# Editing a minibinder against an MmcQ/YjbR family protein

A tryptophan sits on a loop of our target, an MmcQ/YjbR family DNA-binding protein from Alphaproteobacteria, beside a patch of greasy side chains edged with charges. A 94-residue, three-helix binder lies across it. All structures and effects on binding here are computed, not measured.

Target: MIRFRVPEGTATRMTPAAIDRFCRSLRGATRVVQWEGVIVFKVGGKMFAMLPRDDDGSGRELWFKADDAYYDTMKNAPGFRPCPYLARAHWVAVAQPARLPVDQIRAYIRRAHAVIAARLPRKTQLALGFEPPPRQVRRPPRGFDRMR

Starting binder: MEEIYGLGDNEEELIELIKEAIKLVEKVEEEIENKENMSEEDKKILRLAEKARKQLREYVSKGKFGVKLEDVIMYLFYLPWRYKKSEERKRRKR

Computed backbone of the complex, before any changes:
């Protein structure tokens, strides 16, 4: 009976399929297959993560936007490195994401999504369902902000 | 120094990334074109690079510095990485 149980490692590892499902679950995220097989994840049209494929399609790395505050620490973490050619933009690459803790990879992807989403125009954030900061209600009662 | 989010919200930073990406892609194209025998992957990389540069010129000439230009810039960085992986695989098979 126990020998037919799904291994805990499979449930706790970020395979390309698990990364795909997780990225798609994030608020306002879209999935696009671009550049002849690269899976790209966007929020408001801006990229926050992607799964590039090599020429034979066998392996997939995870590339994602690092929070600028954590980039220097993140790029030096085991299994992480500056994204090839994109280090100045603070993108990070993980060659074998399935070998790293699921919660760590999920946290970094969630942060990538949050960092990119926060830079979207306010109207785009609202259209995607992000909660803006509360507006001041002491403005004149001319109906704009007060009629919410 | 300005903070950079995503590829950039700063036109100056995007222009610098464009220059770097073009240099990298041109080096890859020159290496491929000097080969005696191009692989199918080599030929595909040349076609993709030409398409990407055409899109880049269109967006830059129209002054469209937005998310679609960032897509093309990222693509131009991806192609050299893809080529490098293809070359590494060929060496292991020999």
């Amino acid at each position: 009976m126990i020998r037919f149980r799904v291994p805990e490692g499979t449930a706790t590892r970020m395979t390309p399929a698990a990364i795909d499902r997780f990225c798609r679950s994030l608020r306002g995220a879209t999935r696009v297959v671009q550049w002849e097989g690269v899976i790209v994840f966007k929020v408001g049209g801006k990229m926050f993560a992607m799964l590039p494929r090599d020429d034979d399609g066998s392996g997939r790395e995870l590339w994602f936007k690092a929070d600028d505050a954590y980039y220097d620490t993140m790029k030096n973490a085991p299994g992480f490195r500056p994204c090839p050619y994109l280090a100045r933009a603070h993108w990070v690459a993980v060659a074998q994401p399935a070998r790293l803790p699921v919660d760590q990879i999920r946290a970094y992807i969630r942060r990538a999504h949050a960092v990119i989403a926060a830079r979207l125009p306010r109207k785009t954030q609202l259209a995607l369902g992000f909660e803006p900061p509360p507006r001041q209600v002491r403005r004149p009662p001319r109906g704009f902000d007060r009629m919410r | 120094m300005e903070e950079i989010y995503g590829l950039g919200d700063n036109e100056e930073e995007l222009i610098e990334l464009i220059k770097e990406a073009i240099k990298l892609v041109e080096k890859v194209e020159e290496e491929i074109e000097n080969k005696e025998n191009m692989s199918e992957e080599d030929k595909k990389i040349l076609r993709l690079a030409e398409k990407a540069r055409k899109q880049l010129r269109e967006y830059v000439s129209k002054g469209k510095f937005g998310v679609k230009l960032e897509d093309v810039i990222m693509y131009l960085f991806y192609l050299p990485w893809r080529y490098k992986k293809s070359e590494e695989r060929k060496r292991r098979k020999r």

Each step edits the template, the best binder so far, and is compared with it.

## Step 1: I4D+E16L+E70D+P80A

Problem: What does I4D+E16L+E70D+P80A do to the starting binder?

Solution: It is predicted to bind much more tightly and becomes the template. In the binder's opening loop, Ile4 only grazed target Arg88; Asp4, in a shifted pose, forms a salt bridge with target Lys46, which position 70 gives up. Leu16 packs on target Arg88, Ala80 stays against target Tyr85, and the loop's backbone gains hydrogen bonds to target Arg119. Better loop anchoring may help, but no edit is isolated.

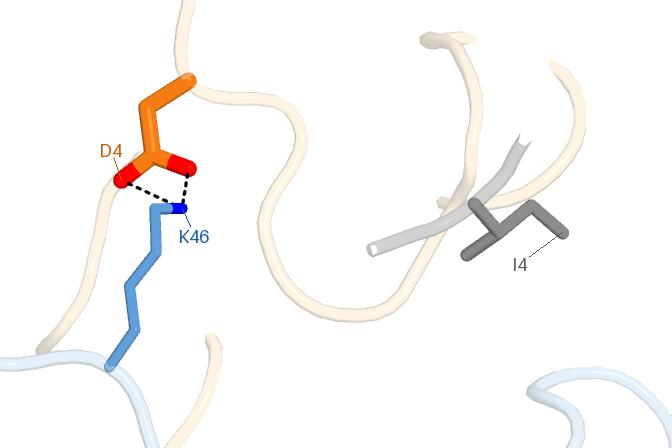
I4D beside target Lys46, with the old side chain gray, the new one orange and target residues blue. The close-ups each come from a single predicted structure, whose polar contacts are dashed; the discussion ignores those that don't recur across predictions.

## Step 2: L17I+D70N+Y78R+R92N

Problem: How does L17I+D70N+Y78R+R92N fare?

Solution: The modelled interaction gets much weaker, with no reliable placement of the binder. On helix 3, Tyr78 had covered target Trp35 and Val38, a nonpolar surface that probably suits arginine poorly. Asn92 also lacks the charge that paired with target Asp56.

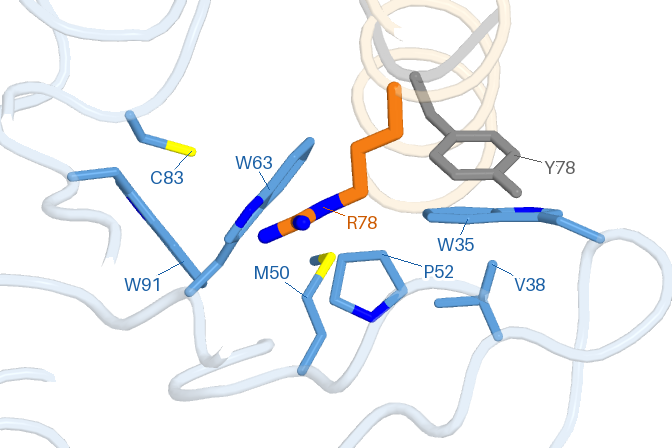
Y78R overlaid on the template's pose, near target Trp35, Val38 and Pro52.

## Step 3: E20D+L48N+D70S+M74I

Problem: What follows from E20D+L48N+D70S+M74I?

Solution: This variant is predicted to bind much more weakly. The binder's Met74, on helix 3, reached target Trp35, Met47, Met50, Leu86 and Trp91. Shorter, branched Ile74 misses Met50 and Trp91, suggesting that this pocket needs reach as well as greasiness. Asn48 and Ser70 lose light contacts, while Asp20 keeps the salt bridge to target Arg88.

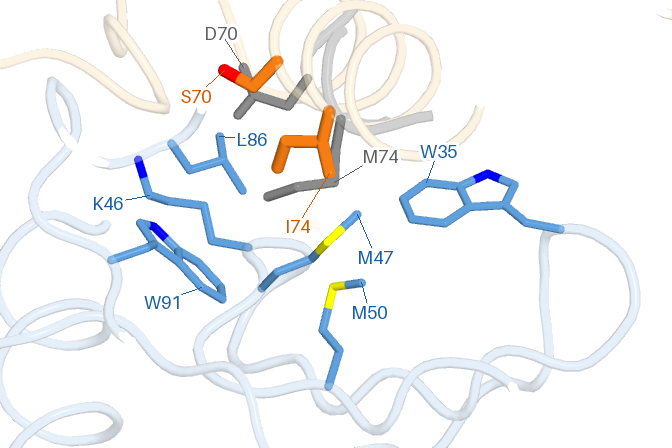
M74I and D70S amid target Trp35, Lys46, Met47, Met50, Leu86 and Trp91.

## Step 4: D9V+I18A+Y75F

Problem: What should we expect of D9V+I18A+Y75F?

Solution: The modelled interaction gets stronger, and this is the new template. The binder's Asp9 sat near target Asp68, acid against acid; Val9 instead packs on target Ala89. Nearby, the binder's Tyr5 and Leu7 gain backbone hydrogen bonds to target Lys46 and Trp91, respectively. Position 18 remains out of contact and Phe75 stays on target Trp35, so relief of the repulsion is a plausible explanation.

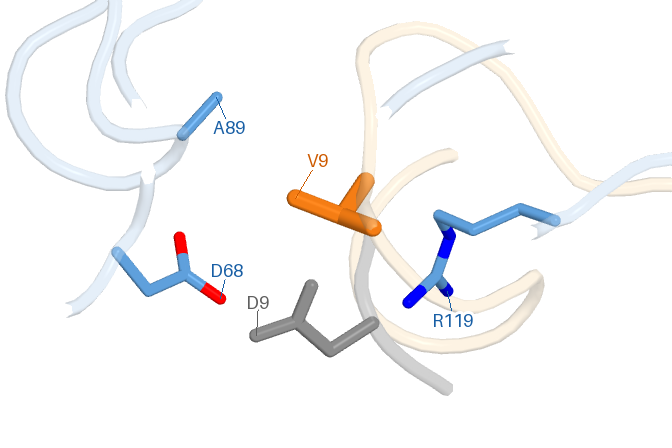
D9V with target Asp68, Ala89 and Arg119.

## Step 5: L7Y+G8E+E13D+F75L

Problem: Where does L7Y+G8E+E13D+F75L lead?

Solution: The binder is predicted to bind much more weakly, in a shifted pose. Leu7 had rested on target Trp91; bulkier Tyr7 lies against target Arg119 and Leu120 instead, and the loop's Tyr5 and Val9 lose their holds. On helix 1, shorter Asp13 drops the salt bridge to target Arg88. The loop's new contacts seem a poor exchange.

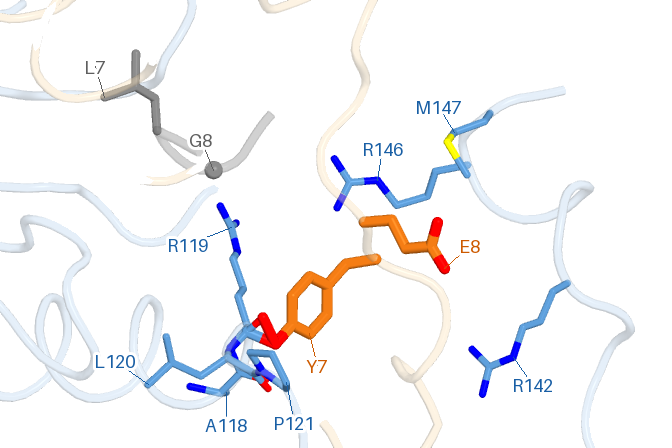
L7Y and G8E, the old binder overlaid on the new pose, near target Arg119, Leu120 and Pro121.

## Step 6: D4F+G8A+L48N+F75N

Problem: What happens with D4F+G8A+L48N+F75N?

Solution: Predicted binding is much weaker. Phe4 trades the salt bridge to target Lys46 for a backbone hydrogen bond and packing on target Arg119. The binder's Tyr5, Leu7 and Val9 lose anchoring contacts, perhaps because the loop needs its acid or glycine's flexibility. Asn48 hydrogen-bonds to target Glu36, while Asn75 offers target Trp35 a smaller, polar partner.

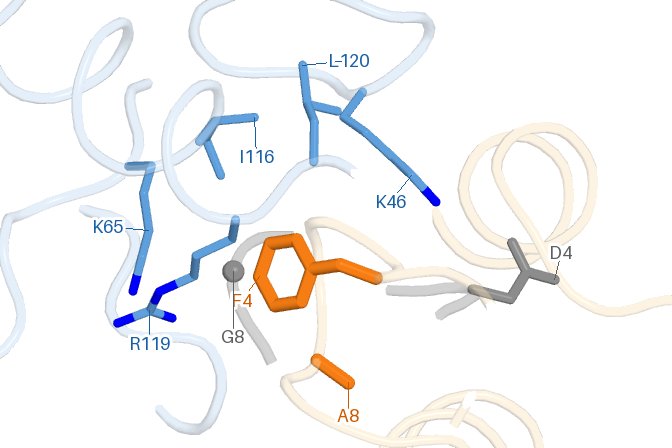
D4F and G8A near target Lys46, Lys65 and Arg119.

## Step 7: E20D+D71E+F75Y

Problem: And E20D+D71E+F75Y?

Solution: The modelled interaction is essentially unchanged, so the template stays. Asp20 still pairs with target Arg88, Glu71 with target Lys42, and Tyr75 packs on target Trp35. Either acid length and either ring appear acceptable, which hints that Y75F contributed little in step 4.

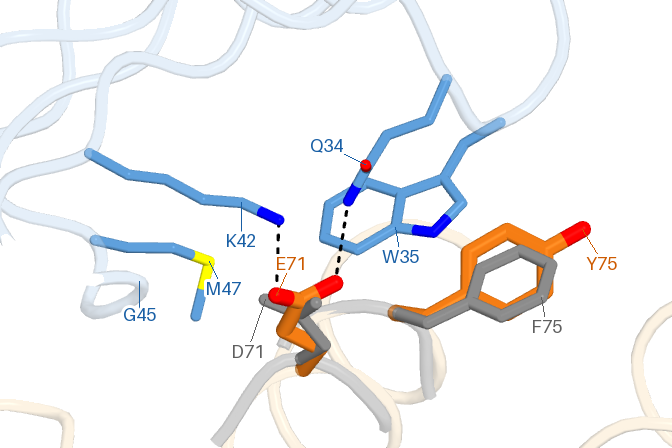
D71E and F75Y with target Trp35, Lys42 and Met47.

## Step 8: L7E+E20D+L48R

Problem: How does the binder respond to L7E+E20D+L48R?

Solution: It is predicted to bind much more weakly, and its pose moves. Glu7 loses leucine's packing and backbone bond with target Trp91, and the binder's Tyr5 and Val9 come loose too. Arg48, on helix 2, gains a salt bridge to target Glu36. Since Asp20 was tolerated before, suspicion falls on putting a charge at the loop's greasy anchor.

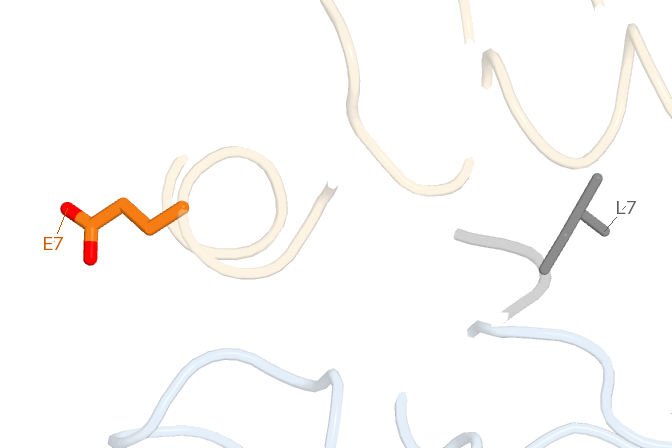
L7E, with the old binder overlaid on the new pose and no target residue close enough to draw.

## Step 9: E20P+L24I+F75S

Problem: What comes of E20P+L24I+F75S?

Solution: The modelled interaction gets weaker. Pro20 forfeits the salt bridge to target Arg88 and may distort helix 1, as proline lacks a backbone hydrogen-bond donor. Ile24 still meets target Tyr85, and Ser75 touches target Trp35, though with far less surface than a ring.

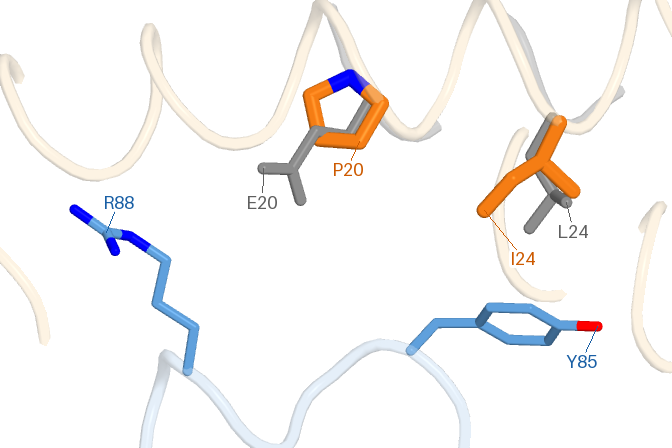
L24I and E20P beside target Tyr85 and Arg88.

## Step 10: L48Y+D71W+W81F

Problem: What is the effect of L48Y+D71W+W81F, all aromatic replacements?

Solution: Predicted binding falls sharply, leaving no dependable pose to inspect. Trp71 cannot reproduce aspartate's salt bridge to target Lys42. Phe81 is smaller than the tryptophan that spanned target Pro52, Trp63 and Pro84. Either change could matter, as could extra bulk at binder position 48.

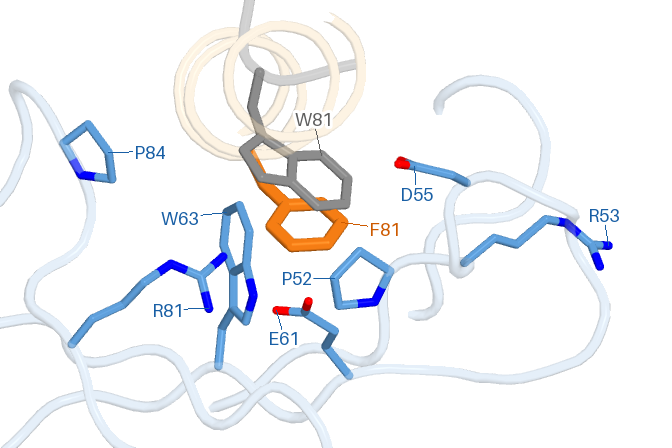
W81F near target Pro52, Trp63 and Pro84.

## Step 11: E2L+D70E+D71E+M74R

Problem: What does E2L+D70E+D71E+M74R bring?

Solution: The modelled interaction gets much weaker, and the binder's position is uncertain. Glu71 was tolerated in step 7, so Arg74 is a likelier cause. It has length, but would bury a charge where methionine packed among the target's tryptophans, methionines and Leu86.

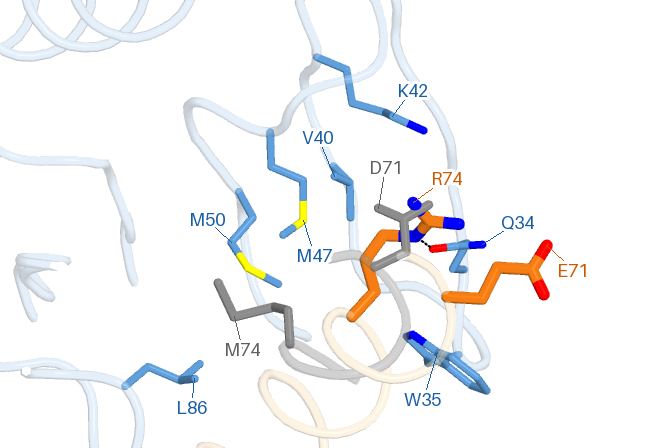
M74R and D71E with target Trp35, Lys42, Met47 and Met50.

## Step 12: L24R+A80L+K84P

Problem: How does L24R+A80L+K84P compare?

Solution: This binder is predicted to bind more weakly. Arg24 and Leu80 both still pack on target Tyr85, so lost contact there is not the explanation. Pro84 gives up a glancing touch on that tyrosine and may bend helix 3; the binder's nearby Trp81 loses target Pro52.

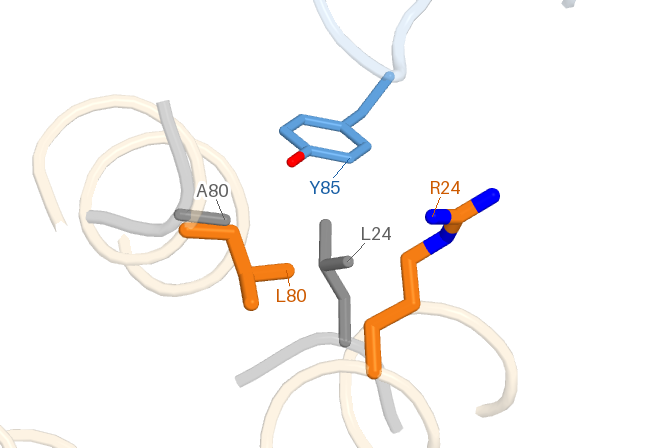
L24R and A80L beside target Tyr85.

## Step 13: D70P+F77N+R89E

Problem: What do we get from D70P+F77N+R89E?

Solution: A weaker modelled interaction results. Asn77 still touches target Tyr85 and Leu86, but its small amide probably suits them less than phenylalanine's ring. Glu89 replaces arginine with a like charge beside target Asp56. Position 70 has only faint contacts, before and after.

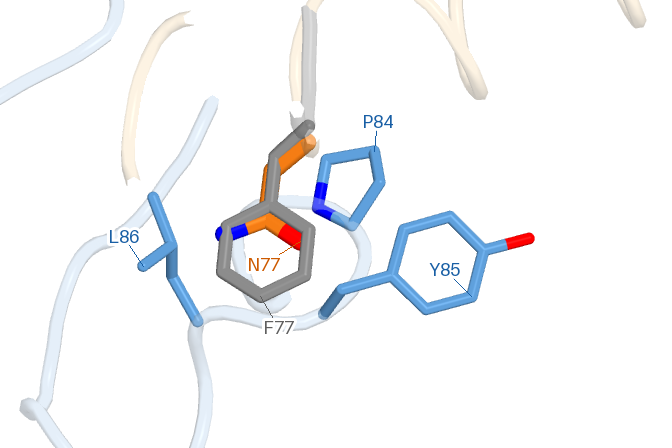
F77N with target Pro84, Tyr85 and Leu86.

## Step 14: V9D+D71L+W81Y

Problem: How does V9D+D71L+W81Y turn out?

Solution: It is predicted to bind much more weakly. Asp9 leaves target Ala89, and the backbone bonds of the binder's Tyr5 and Leu7 vanish, mirroring step 4. Leu71 packs on target Gln34, Trp35 and Met47 but sacrifices the Lys42 salt bridge. Tyr81 gains target Tyr85 while losing Pro52. All three edits could contribute.

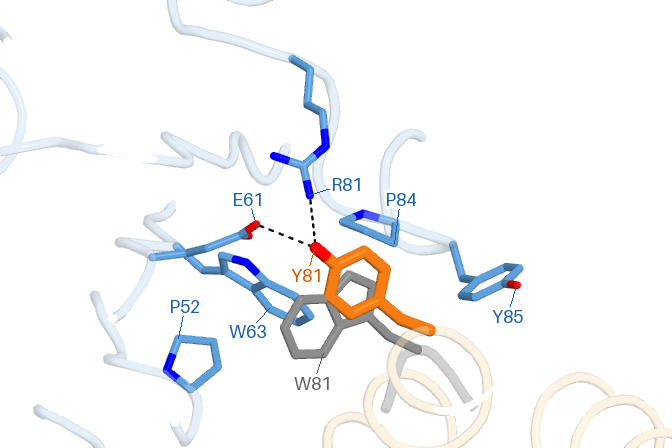
W81Y among target Pro52, Trp63, Pro84 and Tyr85.

## Step 15: E2F+E41N+Y78A+R89L

Problem: What is the outcome of E2F+E41N+Y78A+R89L?

Solution: The modelled interaction gets weaker. Ala78 keeps target Trp35 but cannot reach Val38 or Pro52, and the binder's Met74 loses target Trp63 and Trp91, suggesting that the tyrosine supports its neighbour's fit. Phe2 and Leu89 lose target Pro121 and Asp56, respectively. Asn41 removes a like charge near target Asp55, without rescuing the variant.

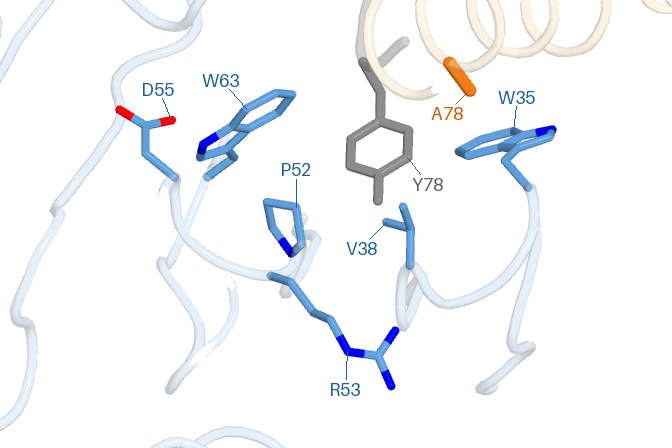
Y78A near target Trp35, Val38 and Pro52.

## Step 16: E2D+D70N+F77M

Problem: What about E2D+D70N+F77M?

Solution: The variant is predicted to bind more weakly. Met77 keeps target Tyr85 and Leu86, though a flexible chain may fit less well than a flat ring. Asp2 loses target Pro121, Asn70 remains marginal, and the binder's Tyr5 loses its bond to target Lys46. The contacts single out no cause.

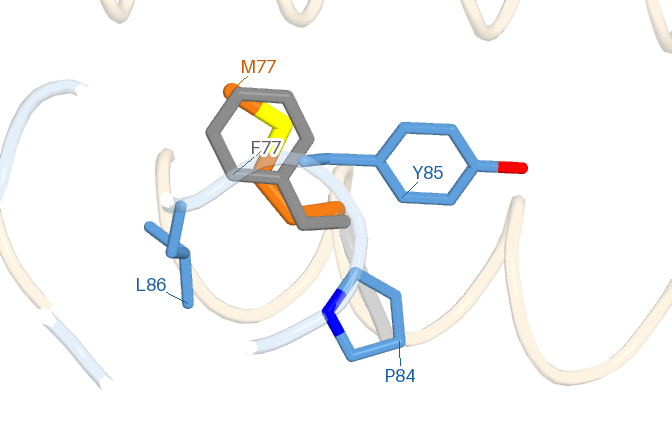
F77M with target Pro84, Tyr85 and Leu86.

## What the target asks of a binder

The best design comes from step 4. It carries I4D+D9V+E16L+I18A+E70D+Y75F+P80A and is predicted, with a confidently modelled interface, to bind much more tightly than the start.

Final binder: MEEDYGLGVNEEELILLAKEAIKLVEKVEEEIENKENMSEEDKKILRLAEKARKQLREYVSKGKFGVKLDDVIMFLFYLAWRYKKSEERKRRKR

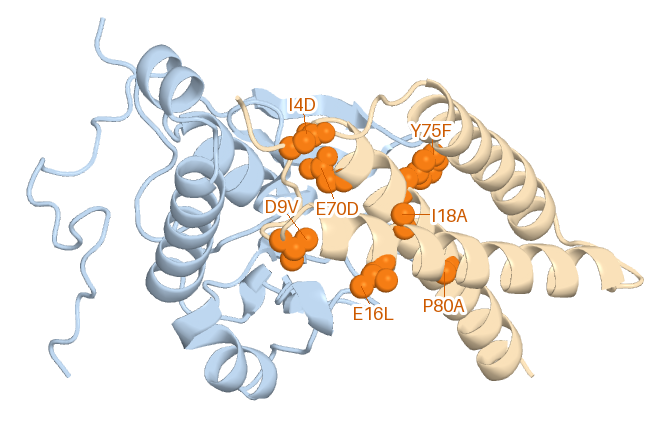
The final complex, target pale blue and binder pale orange, with side chains changed from the start as orange spheres.

Because edits came in groups, preferences at single positions are inferences. The predictions favor a hydrophobic face on helix 3: long, uncharged Met74 in the pocket lined by target Met50 and Trp91, aromatic rings at 75 and 78 against target Trp35, Phe77 against target Tyr85 and Leu86, and Trp81 across target Pro52, Trp63 and Pro84.

They also favor an anchored opening loop, with Leu7 on target Trp91, Val9 on target Ala89 and Gly8 between them. Around the rim, acids at binder positions 4, 71 and 13 or 20 answer target Lys46, Lys42 and Arg88, respectively. They disfavor charges at 7, 9, 74 or 78, shrinking the aromatic side chains, an acid facing target Asp56, and prolines in mid-helix.